# Exploring a nanobody interface on a Bacteroides pyrophosphokinase

The target is 2-amino-4-hydroxy-6-hydroxymethyldihydropteridine pyrophosphokinase from an unclassified Bacteroides, possibly one domain of it. The binder is a 116-residue nanobody. All structures and outcomes here are computed, and none has been tested experimentally.

Target sequence: MHSCFICIGSNTYSEKNMELARKELQRFFPDIVFGKEVETKPLLFRKNLTPFHNQTGRFHSSQSSEEIKRTCKQIERQAGRMPEDKSKEIVKLDIDLVQYDDFILKPEDMQRPYMKG

Starting nanobody: EVQLVESGGGLVQAGGSLRLSCAASGSISSIMISGWYRQAPGKQRVVVASIFSDGSTYYSNSVKGRFTISRDNAKNTVYLQMNSLKPEDTAVYYCWLYAAGRRFYWGQGTQVTVSS

Modelled complex:
Amino acid sequence: MHSCFICIGSNTYSEKNMELARKELQRFFPDIVFGKEVETKPLLFRKNLTPFHNQTGRFHSSQSSEEIKRTCKQIERQAGRMPEDKSKEIVKLDIDLVQYDDFILKPEDMQRPYMKG
Amino acid sequence: EVQLVESGGGLVQAGGSLRLSCAASGSISSIMISGWYRQAPGKQRVVVASIFSDGSTYYSNSVKGRFTISRDNAKNTVYLQMNSLKPEDTAVYYCWLYAAGRRFYWGQGTQVTVSS
């Protein structure tokens, strides 16, 4: 069993999309424990200043990190992510596998504009 | 601009203790996960300890029972108390954090050297 740690975020239809995320994550990972949902101001957004709702999740799985990432992407698609959302700074639902046992896993889009400084 | 500043590293004899601190400055949204990873020469980076926004923690097997991670949310500071240090703990220790908006931040690292 692997220790899995995720972050969930939404700034659009967030009540609906955070609930969708919680329900689907519980279905796929029944032992998941959610942290407290918090509202935060978006960092580095200029076009959409709508607050984020964020929540952490922790669970165990025998699945690979790739399988878990695919499940997270499937749930994100249920919220209706569109290609143009990024340019409008719309985040209907982001679910990131951030840590898998001793490894930090970075989403591809976090490695581009901010991390290069 | 966000900056992470580690402190507390140094040279210590085996069996000794060190306390690492990592202070975050600048405008940061809510911190979801923070922690420490380390890298010894020629080795890959590995998580040492993580602390989550709800206060729960994770420790790698190599440090369980010897290291304690904690966080002061008011100061945006994360700490690593390292006890019973071994030569195998010699590495550069980096703090990291994941904040709302899919933002990772990394410190510059602090050297910990444990002599036998």

Numbering runs sequentially along each chain, without an antibody scheme. The starting design lies across the target's strands, with CDR1 near C7 and T40, CDR2 near F5 and R58, and CDR3 reaching L43, D96 and M110. In the framework, the binder's V47 forms a backbone hydrogen bond with target D102. Each trial mutates the best design so far, called the parent.

## R102N and R103A

What happens when two CDR3 arginines are replaced together? Binder R102 forms salt bridges with target E76, D94 and D96, while R103 lies against target L43 and L44.

The pair scores below the parent and is dropped. Both new side chains only graze the target. Losing the salt bridges is a plausible cause, though this trial cannot separate the mutations.

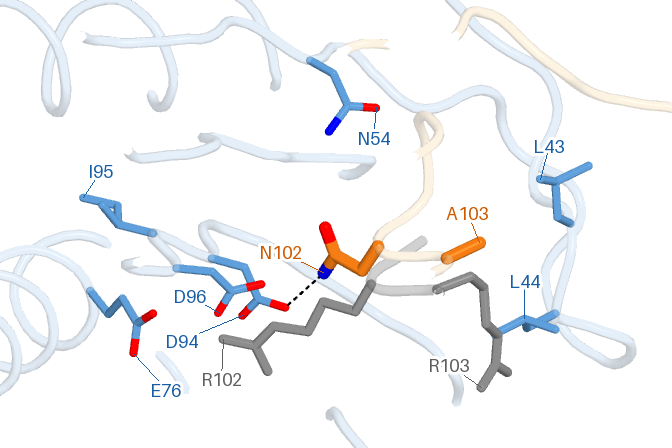
R102N and R103A near target L43, L44, E76, D94 and D96, with old side chains gray, new ones orange and target residues blue. These views use one predicted model apiece and draw its polar contacts as dashes; the description keeps to bonds found in a majority of the models.

## Y98W

How does a larger ring fare at CDR3 position 98? The tyrosine touches target C7, V98 and M110 and hydrogen-bonds to D96.

The mutation is predicted to be harmless, but without a gain the parent stays. Tryptophan meets target C7, D96, V98 and P107, and its broader surface may offset the lost hydrogen bond.

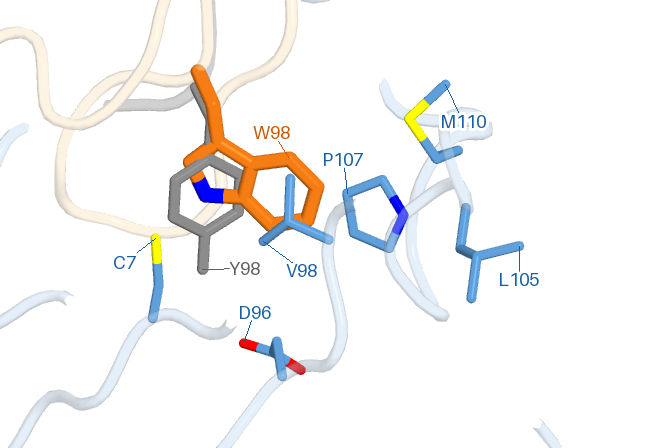
Y98W among target C7, D96, V98, P107 and M110.

## M32F

What if CDR1's flexible M32 becomes aromatic? It rests against target C7, N54, Q55 and T56.

This scores level with the parent and is not kept. Phenylalanine retains all these neighbors except Q55, suggesting that either hydrophobic shape can cover the patch.

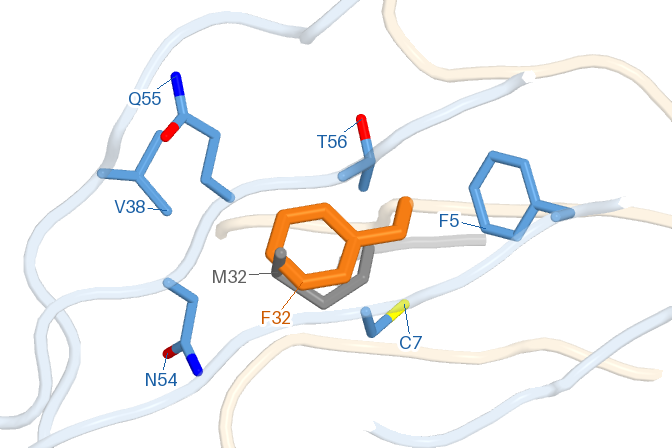
M32F beside target C7, N54, Q55 and T56.

## S53N

What does an amide do at CDR2 position 53, where serine just brushes target T56?

The predicted effect is neutral, so serine remains. Asparagine only skims target K36, V38 and T56, apparently finding no firm partner.

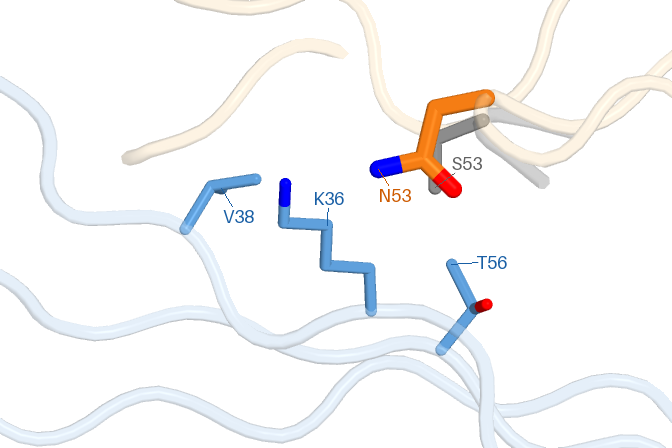
S53N near target K36, V38 and T56.

## G101P

How does CDR3 respond to proline in place of G101, which lightly touches target F52?

G101P is predicted to be helpful and is carried forward. The proline sits against target F52, offering the aromatic ring a nonpolar surface that glycine lacks. It may also stiffen the loop in a suitable shape.

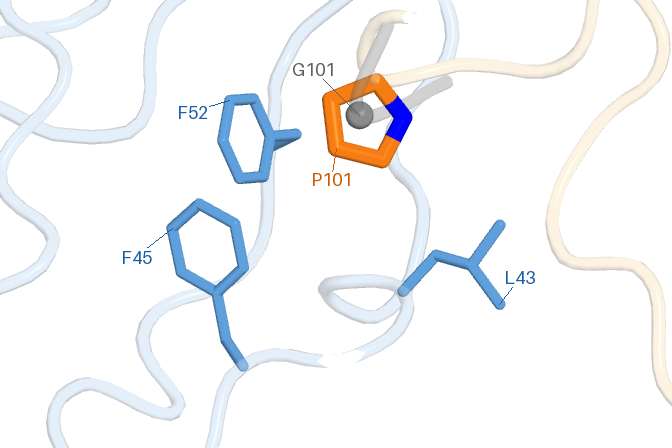
G101P near target L43, F45 and F52.

## Y58E and Y105V

What follows from replacing two tyrosines? In CDR2, Y58 touches target S3, F5 and D101 and hydrogen-bonds to D102. In CDR3, Y105 has no lasting contact in this parent.

Together the mutations are predicted to be harmful, and both are discarded. The glutamate touches target F5 and forms a salt bridge with R58, but gives up the bond to D102. The valine merely grazes target Y114. The new salt bridge may not repay the lost tyrosine contacts, though neither mutation is tested alone.

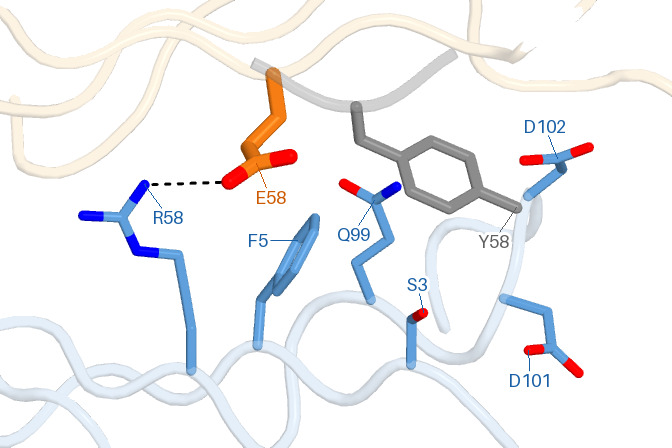
Y58E near target S3, F5, R58, D101 and D102.

## A99D

What does a negative charge do at CDR3's A99, which has no regular partner on the target?

The score is about the same, and the parent stands. Aspartate only brushes target L43, which offers it no complementary charge. Binder R102 loses its salt bridge to target E76, hinting that this link is dispensable.

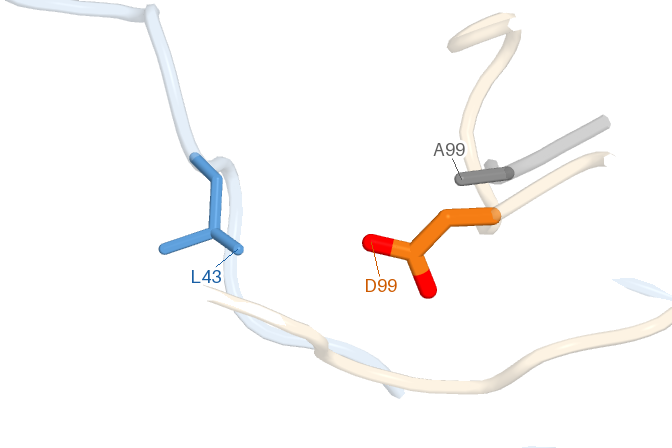
A99D beside target L43.

## S27G

Does the small side chain of CDR1's S27 matter? It makes glancing contact with target L43.

Removing it is predicted to be harmless, with no gain to keep. Glycine makes no persistent contact, and the serine probably contributes little.

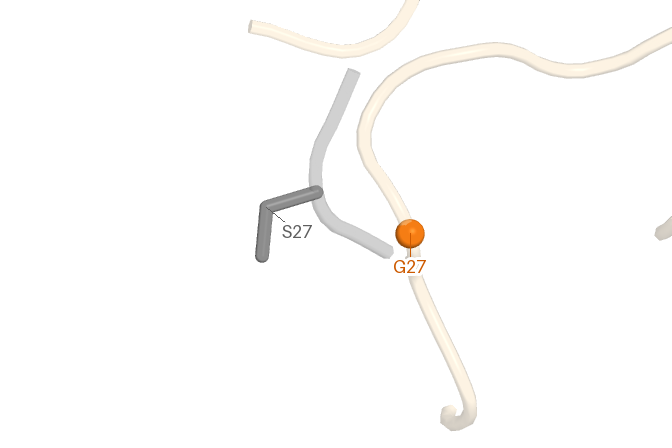
S27G with the old binder overlaid on the new pose and no target residue close enough to draw.

## I33S

What if CDR1's I33, which lies against target C7 and V98, becomes small and polar?

The design scores far below the parent and is set aside. Serine touches target F5 instead. Elsewhere, binder Y37 leaves target I104, and binder Y58 leaves target F5. Isoleucine likely supplies hydrophobic bulk that helps seat the surrounding interface.

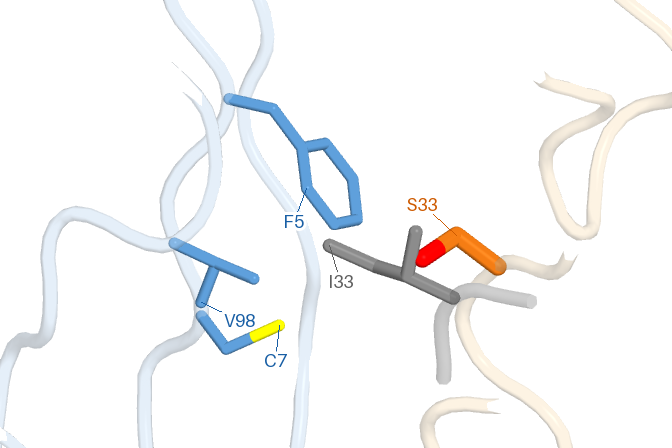
I33S near target F5, C7 and V98.

## S53L

How does a hydrophobic side chain fare in place of binder S53, with its faint contact to target T56?

Leucine scores on a par with serine and is not adopted. It reaches target V38, a chemically suitable partner, but this position seems too peripheral for that to matter.

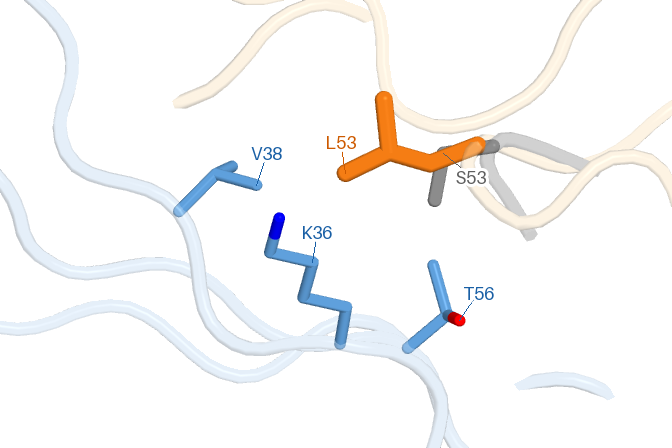
S53L near target K36, V38 and T56.

## S50G

What happens without the side chain of CDR2's S50, which hydrogen-bonds to target Q99?

The mutation is predicted to be very harmful, so serine stays. Glycine has no stable contact with the target. The hydroxyl may anchor this part of the interface, and glycine could also loosen the binder's own strand.

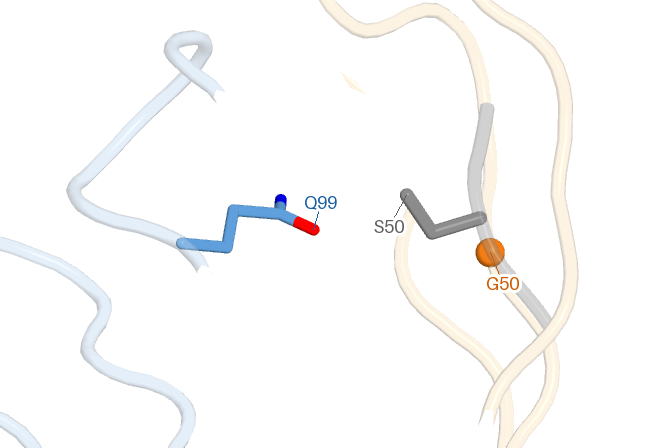
S50G beside target Q99.

## R102S

How does serine compare with binder R102? In this parent, the arginine forms salt bridges with target E76, D94, D96 and D109, touches P107 and sits near the like-charged R81.

R102S scores below the parent and is dropped. Serine hydrogen-bonds to target D96 but cannot span the acidic cluster. As with the earlier asparagine, a short neutral side chain seems a poor substitute for a long positive one.

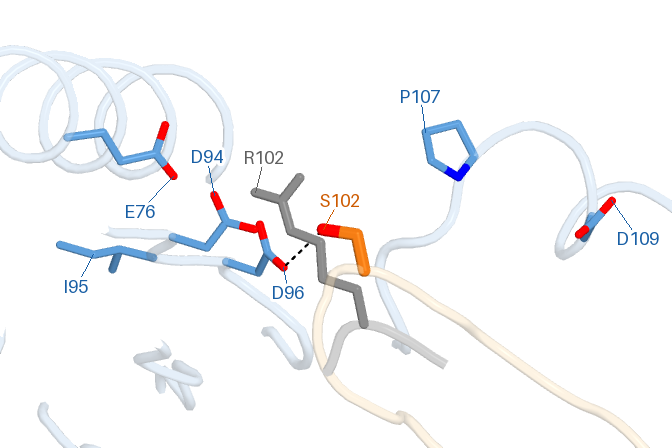
R102S among target E76, D94, D96, P107 and D109.

## R103A

What does R103A do by itself? The binder's arginine now touches target L44 and lies near the positively charged R112.

Alone it is predicted to be harmless, and the parent is unchanged. Alanine only skims target M110, so relief from repulsion may balance the lost contact. This points to R102N as the likelier cause of the first trial's result.

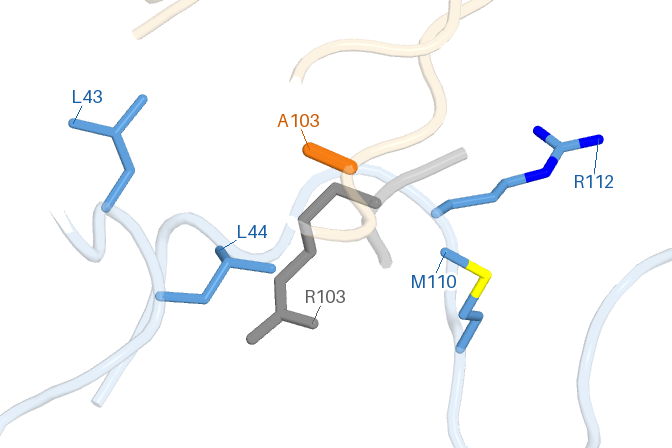
R103A near target L43, L44, M110 and R112.

## S30Y and Y105F

What comes of adding a ring in CDR1 while removing a hydroxyl in CDR3? Binder S30 touches target T40, and Y105 has no consistent contact.

The pair scores above the parent, and both mutations are carried forward. The new tyrosine covers target V38 as well as T40, while the phenylalanine meets target M115. Each adds nonpolar contact, so either or both could be responsible.

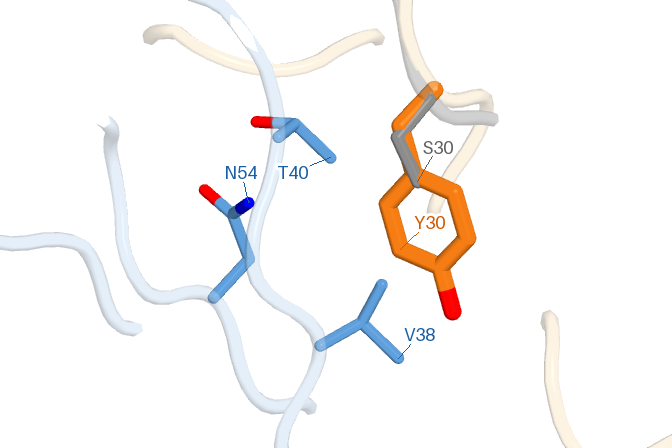
S30Y near target V38, T40 and N54.

## S50L

What does a larger, nonpolar side chain do in place of binder S50, the hydrogen-bond partner of target Q99?

S50L scores far below the parent and is discarded. Leucine finds no lasting contact and the binder shifts, with its V47 losing the backbone bond to target D102 and its Y37 leaving target I104. Crowding may contribute, but the missing bond to Q99 is what leucine and glycine have in common.

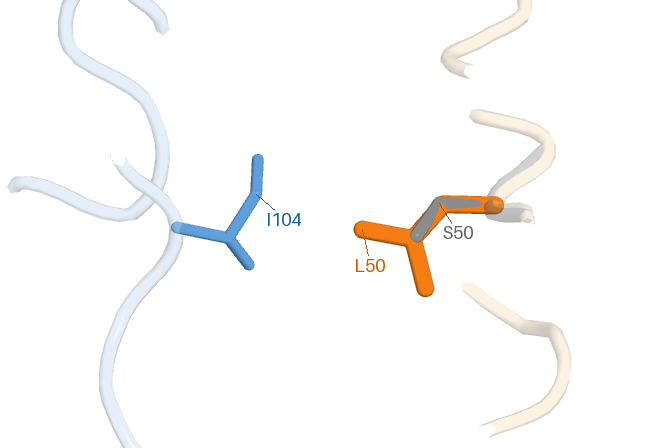
S50L near target I104, with the old binder overlaid on the new pose.

## F52R

What if the binder's F52, in CDR2, becomes positively charged? Its ring lies against target F5 and R58.

The mutation is predicted to be helpful and joins the parent. Arginine keeps the contact with target F5, although it sits near the like charge of R58. Binder S56 gains contact with target R58, binder Y58 bonds to the backbone of target D102, and binder I33 moves from target C7 and V98 to F5. The arginine's own contacts do not explain the gain, which may come from these adjustments around it.

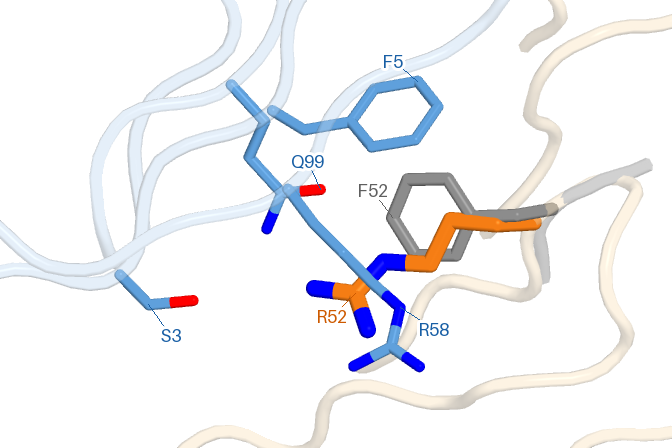
F52R near target S3, F5, R58 and Q99.

## S56W

How does a bulky ring fare at CDR2's S56, which touches and hydrogen-bonds to target R58?

The prediction is strongly harmful, and serine is retained. Tryptophan contacts target F5 and R58 but loses the hydrogen bond. Binder D54 also loses its salt bridge to target R58, and binder Y58 its bond to the backbone of target D102. The ring probably disrupts a polar network worth more than the added surface.

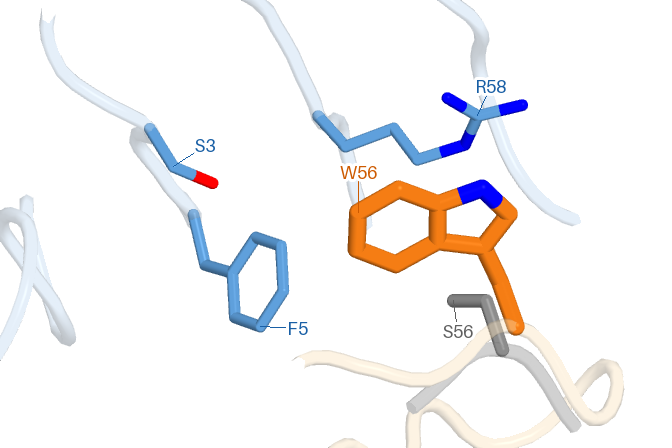
S56W near target S3, F5 and R58.

## The design with S30Y, F52R, G101P and Y105F

The best design combines these four mutations. It scores far above the start, and its interface is predicted with confidence.

Final nanobody: EVQLVESGGGLVQAGGSLRLSCAASGSISYIMISGWYRQAPGKQRVVVASIRSDGSTYYSNSVKGRFTISRDNAKNTVYLQMNSLKPEDTAVYYCWLYAAPRRFFWGQGTQVTVSS

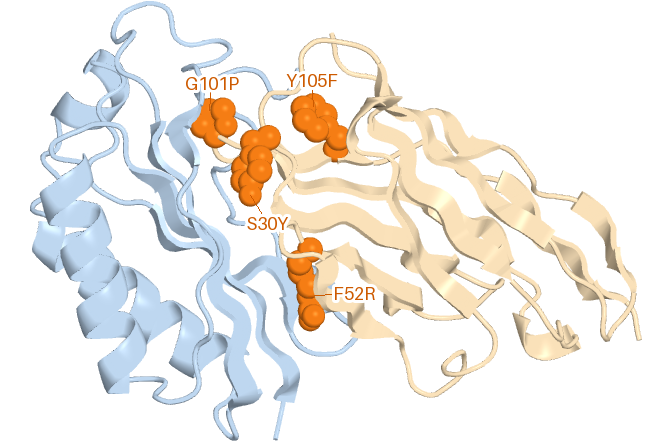
The final complex, with the target pale blue, the binder pale orange and side chains that differ from the start as orange spheres.

## What this target wants from a binder

The predictions favor precise polar contacts beside a hydrophobic center. On the binder, that means serine at 50 for target Q99, serine at 56 alongside D54 for target R58, and arginine at 102 for target D94, D96 and D109. Position 33 appears to need hydrophobic bulk near target F5, C7 and V98. Binder V47 and Y58 hold target D102, although neither is tested alone.

They also favor proline at binder position 101 against target F52, arginine at binder position 52 beside target F5, and the binder's Y30 and F105 as a pair. Binder positions 27, 32, 53, 98, 99 and 103 tolerate the substitutions tried, without benefit.

The changes to avoid are shrinking binder I33 to a polar residue, removing the hydroxyl at 50, crowding 56 and neutralizing 102. A new contact is not predicted to strengthen binding when it comes at the cost of these anchors.